Interviewer: What is the target?

Designer: A bacterial ferredoxin, an iron-sulfur electron carrier.

Interviewer: Here is its sequence: MVWTSPSNKESTTADLIRLCCVDEVTEGKPVALNPPGLPPLAAYRVGDDYFVTHNVCTHSYSLLTDGFQEGEVIECEVHGGTFDIRSGAATGFPCRTALKTFDVVLIEGWITIVAPGAESQ

And the starting binder, 94 residues long: GRERLIEELRTVQIVIIMTREKIQYTKRKLQQTIEEERRFRRSRSSSGGSRRRRLREFEESKERLRQHIRNLRLRLKRDKIEEIVLIELVRRAA

Predicted complex (target, then binder):
């Protein structure tokens, strides 16, 4: 089990959302997730690390999990714009607006995120 | 309005160019993967389950690349049609 964390923060147990098992997500095959109370999410593997972003391209209403992943880059299917999976930054035309990202914690083989707004605790 | 149509046309034209470049890049990656697999098959540096796993990884990578080329060609076809329509809409908005 490998901890992946762009934040390097300890998680808070009160505000964690369990998404999927790590073995469901492989590099190049991101997974669509639809947790209750949140917008559609995408889970990715990059090397030995796991990341979670919104799953809707900010340029179009396409799902990023229908696109093409190469390393840390996810390419939108519709117009080919790209994002950095780790930061959410829009990196390729015509995408200009970053994706929302989530802090990932690996707990007992599960990809888990910190609930939006709980990070201040 | 006409300005929005012109911006949409410009975006599609750039995407067409980029899609053609992505097709060529992806074809090069596919060729590289094929050659890497050939070198691996000639090598006896691994054995048993490890070797079978790596061979499956080569096959999966090739299939992902081939599928991406197919998807890029479909995108290119769709975008060329969109370009034709946008050119006409801009012309009519003049």

Where is the site?

Designer: The binder's two helices face target strand residues F68, Q69, E70, E75, C76 and G80, and loop residues including G28, E77, V78, H79, F93 and P94. All structures and changes in binding here are predicted, not measured. Each round swaps binder residues in the best design so far and is judged against it.

Interviewer: After K22R, R64M and R75Q, how well does it bind?

Designer: Probably far less well. K22 on the first helix and R75 on the second form salt bridges with target E75, while R64, also on the second, hydrogen-bonds to target backbone. The variant has no reliable placement, perhaps because it loses positive charge and hydrogen-bond donors together.

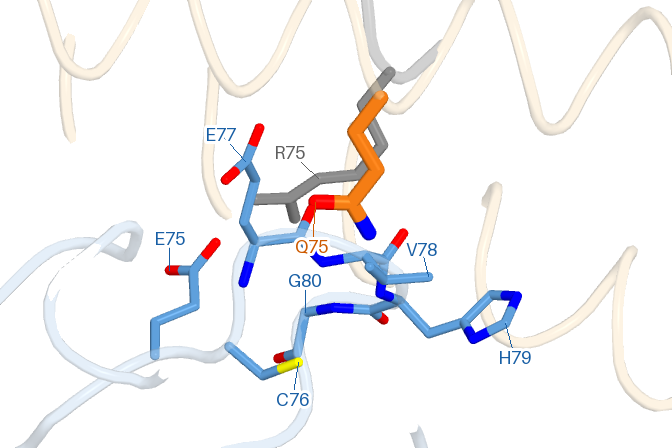
R75Q overlaid on the earlier pose near target E75 to G80, with the old side chain gray, the new orange and the target blue. Throughout, dashed lines are the polar contacts of just the one model drawn; the text goes by what most predictions agree on, which may be fewer bonds.

Interviewer: Would E7P, R75K and E82R make a stronger or weaker candidate?

Designer: Much weaker, it seems, with no dependable pose. E7 and E82 only graze target R96 and H79. Proline could disturb the first helix, and lysine keeps R75's charge but lacks its broad hydrogen-bonding head.

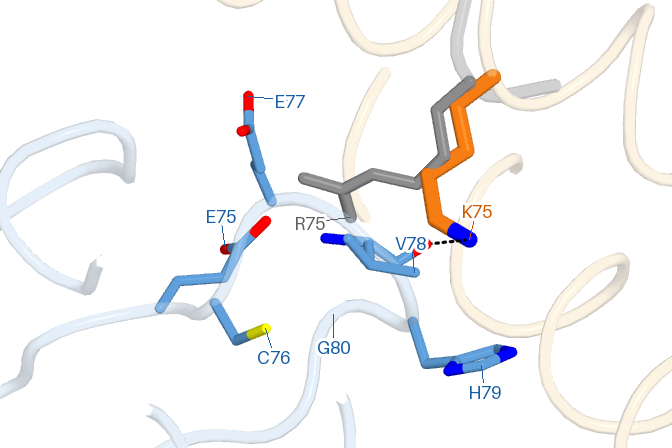
R75K beside target E75 to G80.

Interviewer: Do I14T, K29Y and L65G cost us anything?

Designer: Yes, a great deal of predicted binding. On the first helix, I14 rests against target F93 and K29 pairs with target E70; on the second, L65 brushes target F68. The variant's placement is uncertain. Less hydrophobic surface, a lost charge or a helix-loosening glycine could each contribute.

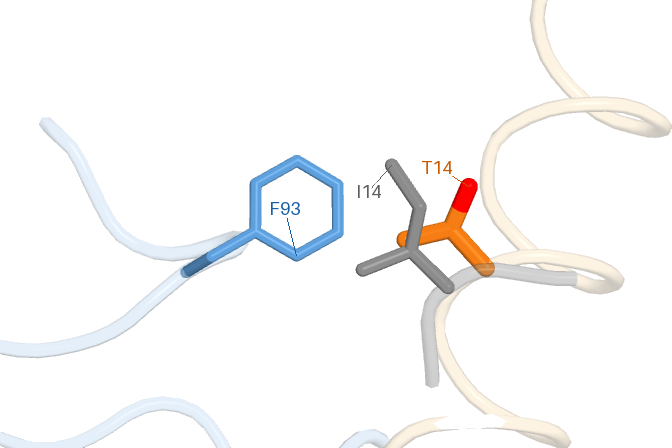
I14T beside target F93.

Interviewer: What verdict would you give T11A, L65V and R75K?

Designer: Very unfavourable; predicted binding drops and no convincing pose emerges. First-helix T11 lies against target F93 and P94, where alanine offers less surface. Valine suits helices less than leucine does, and R75 is again replaced.

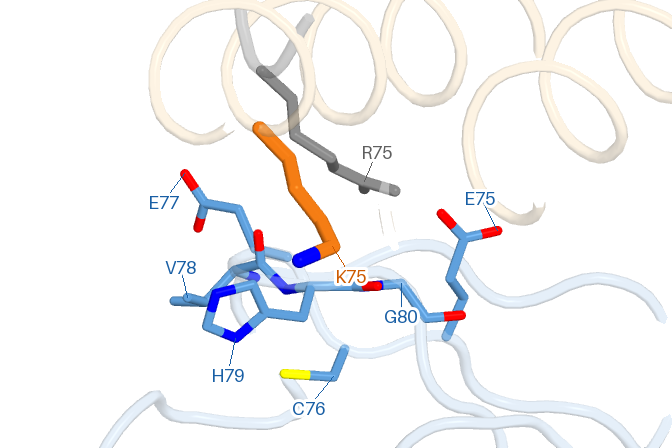
R75K overlaid on the earlier pose near target E75 to G80.

Interviewer: Does binding get worse or better with R10E, S61Y and D79T?

Designer: Far better, most likely, so all three carry forward. On the second helix, S61 makes no lasting contact, whereas Y61 lies against target E70 and hydrogen-bonds to it. Binder Y25 and K29 give up their bonds to that glutamate. Binder R75 gains a salt bridge with target E77, and binder E82 a hydrogen bond to target H79.

Position 10 stays clear of the target, and T79 skims target V78 and H79 as the aspartate does. Removing that acid near an acidic surface may help, but no swap can take sole credit.

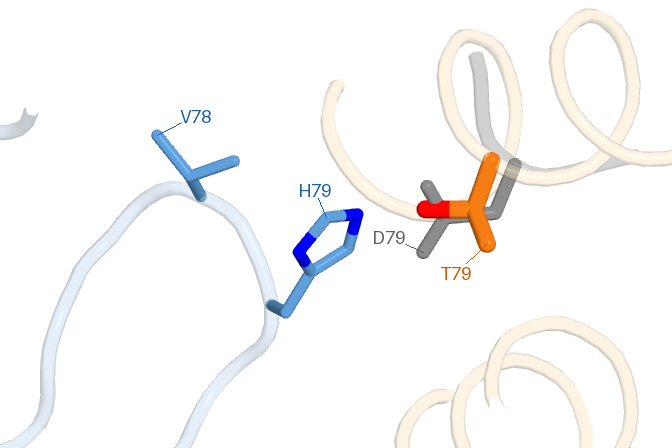
D79T beside target V78 and H79.

Interviewer: R64Y, R78N and E82D would impair recognition. True?

Designer: True, it is predicted to suffer. Y64 still meets target G28, F68 and Q69, but the shorter D82 loses the hydrogen bond to target H79, and N78 drops a faint contact with target E77. Binder Y25 and K29 regain target E70 as Y61 loses its bond there, and R75's bridge to target E77 goes.

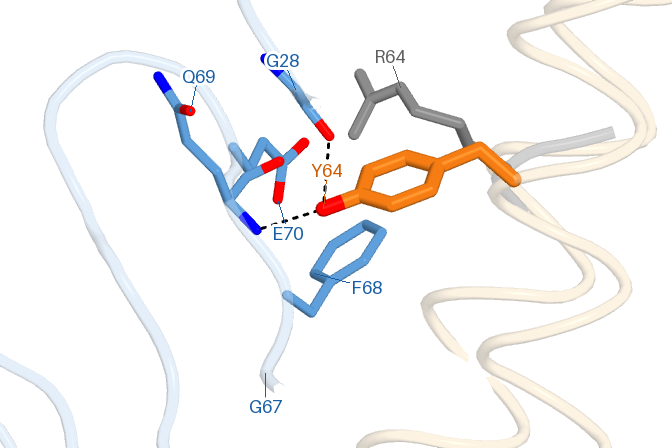
R64Y among target G28, F68, Q69 and E70.

Interviewer: How does it bind after M18F, R64M and N71D?

Designer: Probably far less well. First-helix F18 keeps methionine's contact with target F93. M64 still touches target G28 and F68 but cannot donate arginine's hydrogen bond to the target Q69 backbone. On the second helix, D71 loses asparagine's contact with target E77, plausibly through charge repulsion, and R75's bridge there also disappears.

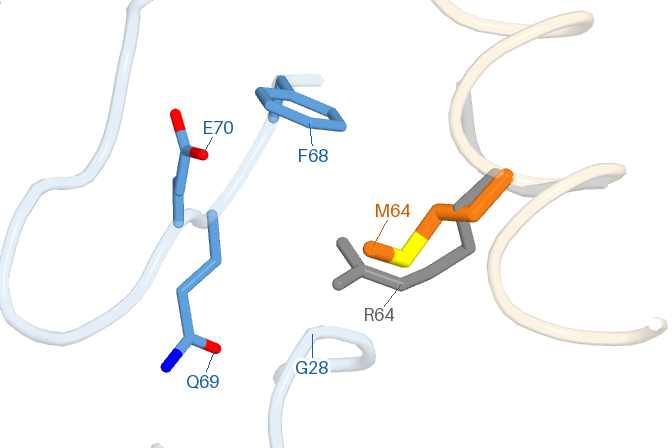
R64M among target G28, F68, Q69 and E70.

Interviewer: Stronger or weaker with N71A, R75M and E82N?

Designer: Much weaker, it seems, with no trustworthy pose. In the best design so far, R75 bridges target E75 and E77, bonds to the backbone of C76 and E77, and leans on V78 and H79. Methionine cannot supply those polar interactions. The other swaps shorten side chains that meet target E77 and H79.

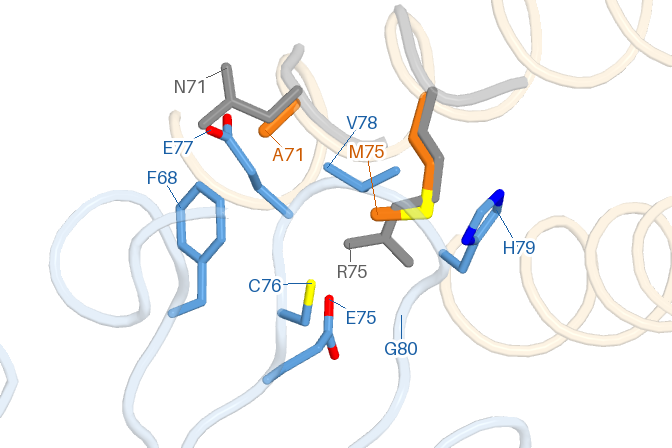
R75M and N71A near target F68 and E75 to G80.

Interviewer: Is there a cost to I14L, Y61Q and L65M?

Designer: Yes, predicted binding falls. L14 still sits against target F93, and M65 loses only a slight touch on target F68. Q61 no longer engages target E70, though binder K29 picks it up, and R75 loses its bridge to target E77. I suspect the missing tyrosine matters.

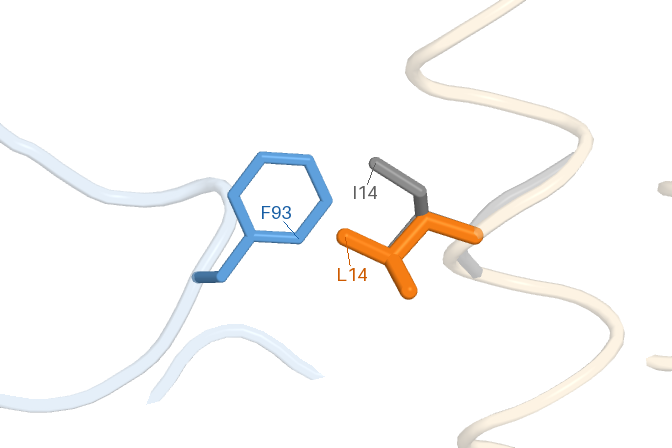
I14L beside target F93.

Interviewer: Your verdict on T11V, R64K and R75A?

Designer: Strongly unfavourable in the prediction, and the placement is unreliable. Valine is about threonine's size, but lysine offers fewer hydrogen bonds than R64, and alanine removes nearly everything R75 presents to the target's acidic patch.

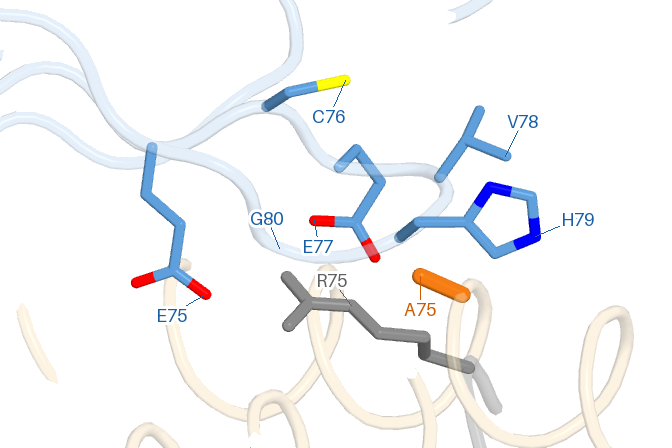
R75A overlaid on the earlier pose near target E75 to G80.

Interviewer: Worse or better with V15A, M18A and L65I?

Designer: Worse, most likely. On the first helix, A15 keeps valine's contact with target H79 but not P94, and A18 no longer reaches target F93. I65 makes no lasting contact, and R75 loosens from target C76 and H79. Those target rings appear to need more nonpolar bulk against them.

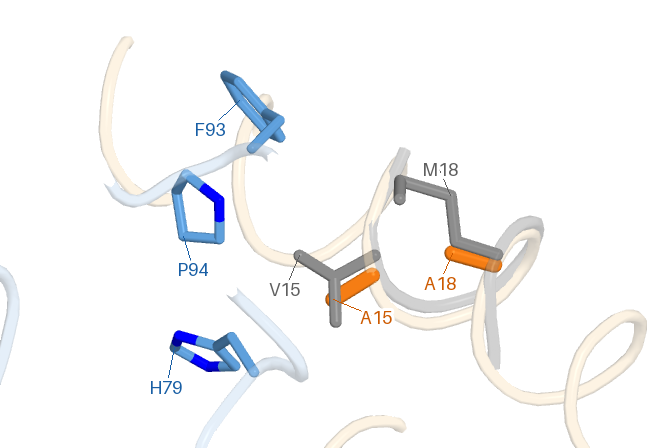
V15A and M18A near target H79, F93 and P94.

Interviewer: K22R, R75F and E82D would impair recognition. True?

Designer: True, severely, by prediction; no pose is convincing. Phenylalanine cannot form R75's salt bridges, and aspartate shortens the reach toward target H79. R22 stays positive but may fit differently where lysine meets target E75 and the G80 backbone.

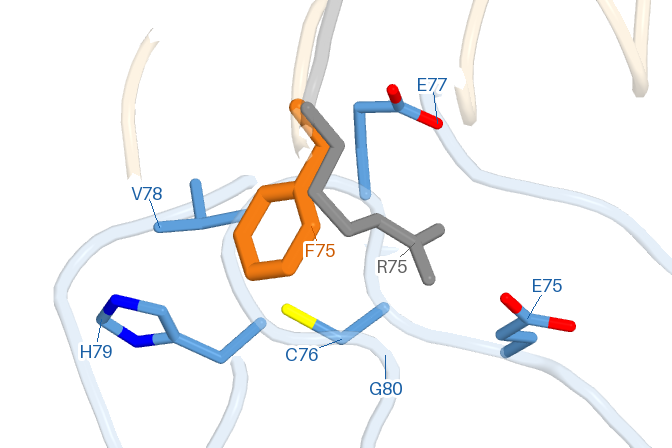
R75F overlaid on the earlier pose near target E75 to G80.

Interviewer: How well does it bind after S46L, Y61R and I84R?

Designer: Probably about as well as before, so the swaps are not kept. Position 46, in the loop, and 84, on the second helix, have no lasting target contact either way. R61 replaces tyrosine's hydrogen bond to target E70 with a salt bridge, suggesting either can serve that glutamate.

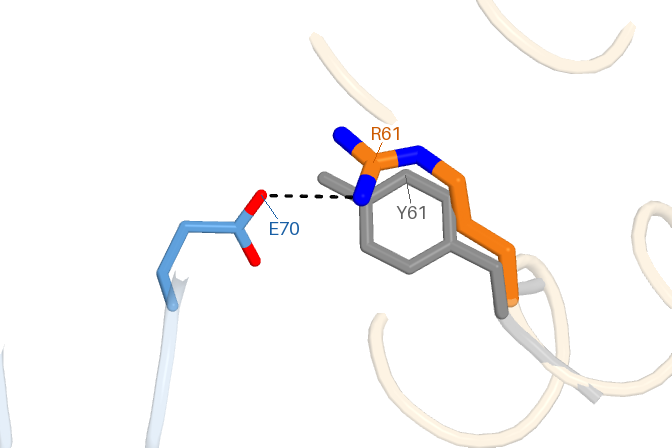
Y61R beside target E70.

Interviewer: Would M18W, H68I and T79V be stronger or weaker?

Designer: Much weaker, it seems, without a reliable pose. Tryptophan might crowd target F93, where M18 fits. Second-helix H68 lies against target F68, and branched isoleucine may copy its flat ring poorly. V79 removes a hydroxyl near target V78 and H79.

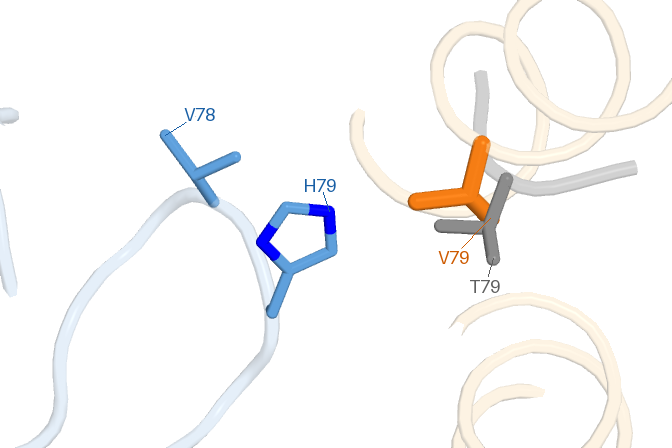
T79V beside target V78 and H79.

Interviewer: Do T11M, K22Q and N71R cost anything?

Designer: Yes, some predicted binding is lost. M11 retains target F93 and P94, and R71 adds a bond to the target D66 backbone. Neutral Q22 hydrogen-bonds to target E75, as binder H68 now does, but lacks lysine's salt bridge and its bond to the target G80 backbone. V15 also slips off target P94, and R75's bridge to target E77 goes. The gains apparently don't compensate.

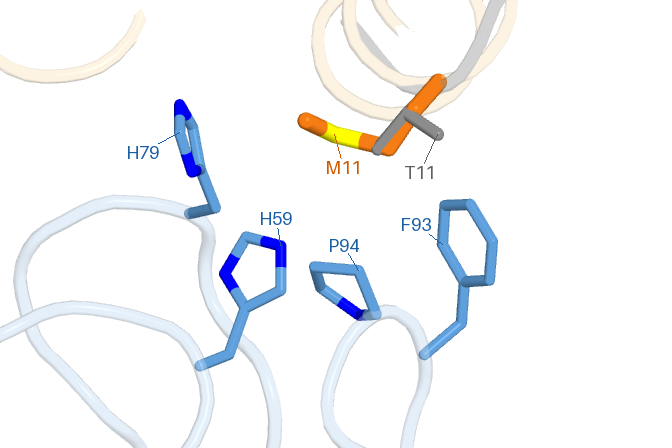
T11M among target H59, H79, F93 and P94.

Interviewer: What verdict for K29R, Y61R and R75K?

Designer: Very unfavourable; modelled binding falls and the pose is uncertain. Binder K29 only grazes target E70 by now, and R61 appears tolerated in its earlier round. That points to R75K, and suggests charge alone is insufficient there.

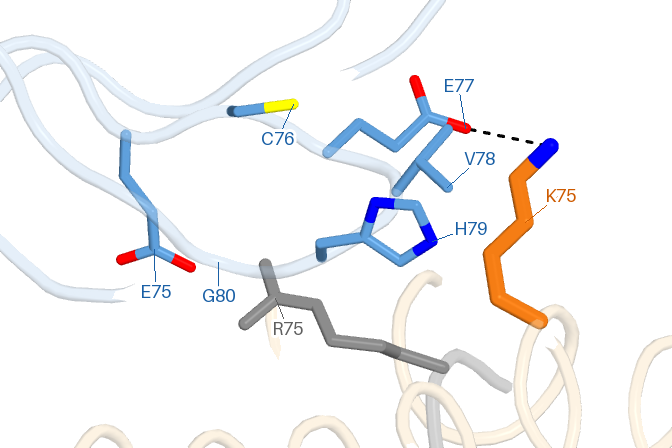
R75K beside target E75 to G80.

Interviewer: Does binding get worse or better with M18I, R64L and R75M?

Designer: Far worse, most likely. I18 keeps target F93, but L64 merely skims target G28 and F68. M75 lies along target E77 through G80 with none of arginine's salt bridges or backbone bonds. Nonpolar contact seems a poor substitute for what these arginines provide.

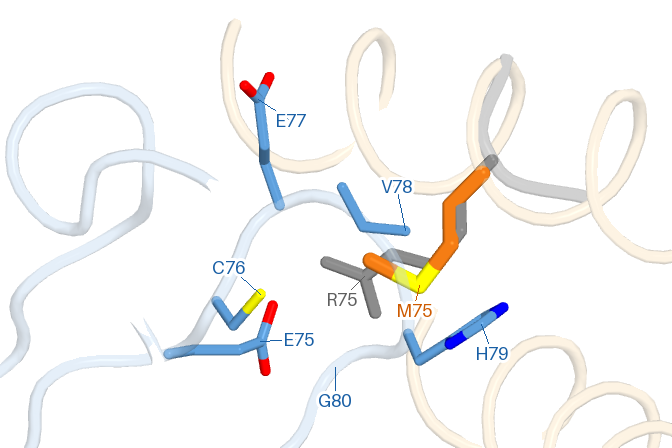
R75M beside target E75 to G80.

Interviewer: E8Q, R78N and I84R would impair recognition. True?

Designer: Not true; it is predicted to improve, and all three carry forward. Neither first-helix position 8 nor position 84 holds the target, before or after. N78 loses arginine's faint touch on target E77, and R75's bridge to that residue goes too. The contacts don't explain the gain.

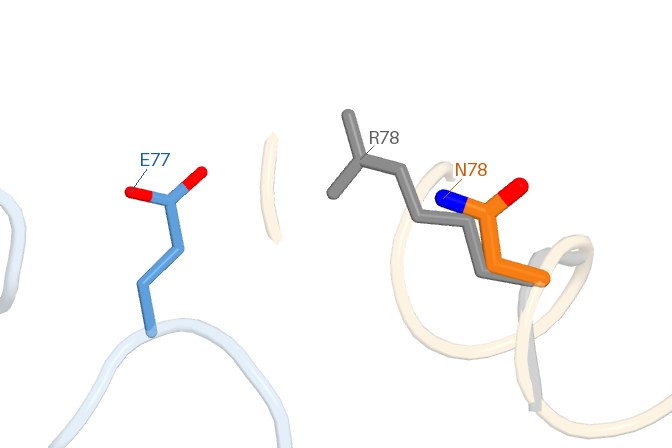
R78N beside target E77.

Interviewer: After R64Q, L72M and E82Q, how well does it bind?

Designer: Probably far less well. Q64 just brushes target E27 and F68, losing arginine's bonds to the backbone of target G28 and Q69. Second-helix position 72 still grazes target E75, and Q82 keeps the bond to target H79. Despite small shifts elsewhere, losing R64 is the likeliest cause.

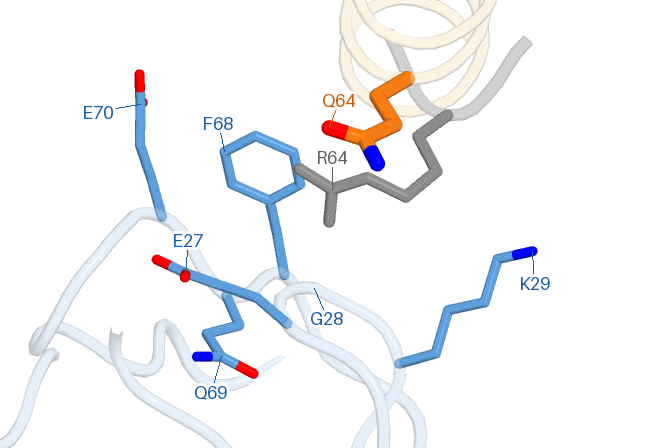
R64Q among target E27, G28, F68 and Q69.

Interviewer: Which design is best overall?

Designer: The one carrying E8Q, R10E, S61Y, R78N, D79T and I84R. It is predicted to bind far better than the start, with a confidently modelled interface.

Its sequence is: GRERLIEQLETVQIVIIMTREKIQYTKRKLQQTIEEERRFRRSRSSSGGSRRRRLREFEEYKERLRQHIRNLRLRLKNTKIEERVLIELVRRAA

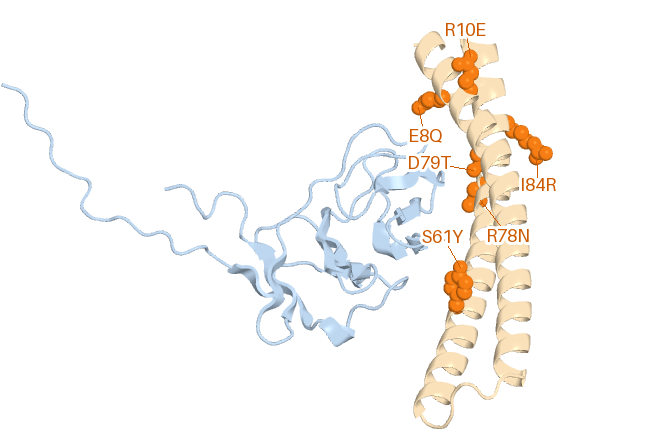
The final complex, with the target pale blue, the binder pale orange and side chains that differ from the start as orange spheres.

Interviewer: What does this target want from a binder?

Designer: Since the swaps come in groups, single positions are inferences. The predictions favor arginine at binder 75, for target E75 and the C76 and E77 backbone, and at 64, for the target G28 and Q69 backbone. Every variant replacing either is predicted to bind worse. They also favor lysine at 22 for target E75, tyrosine or arginine at 61 for target E70, histidine at 68 against target F68, and a long hydrogen-bonding side chain at 82 for target H79.

Binder T11, I14, V15 and M18 supply moderate, mostly nonpolar bulk over target H79, F93 and P94. The predictions argue against trimming that patch to alanine, placing an acid beside target E77, putting proline or glycine in the helices, and trading either key arginine away, even for lysine.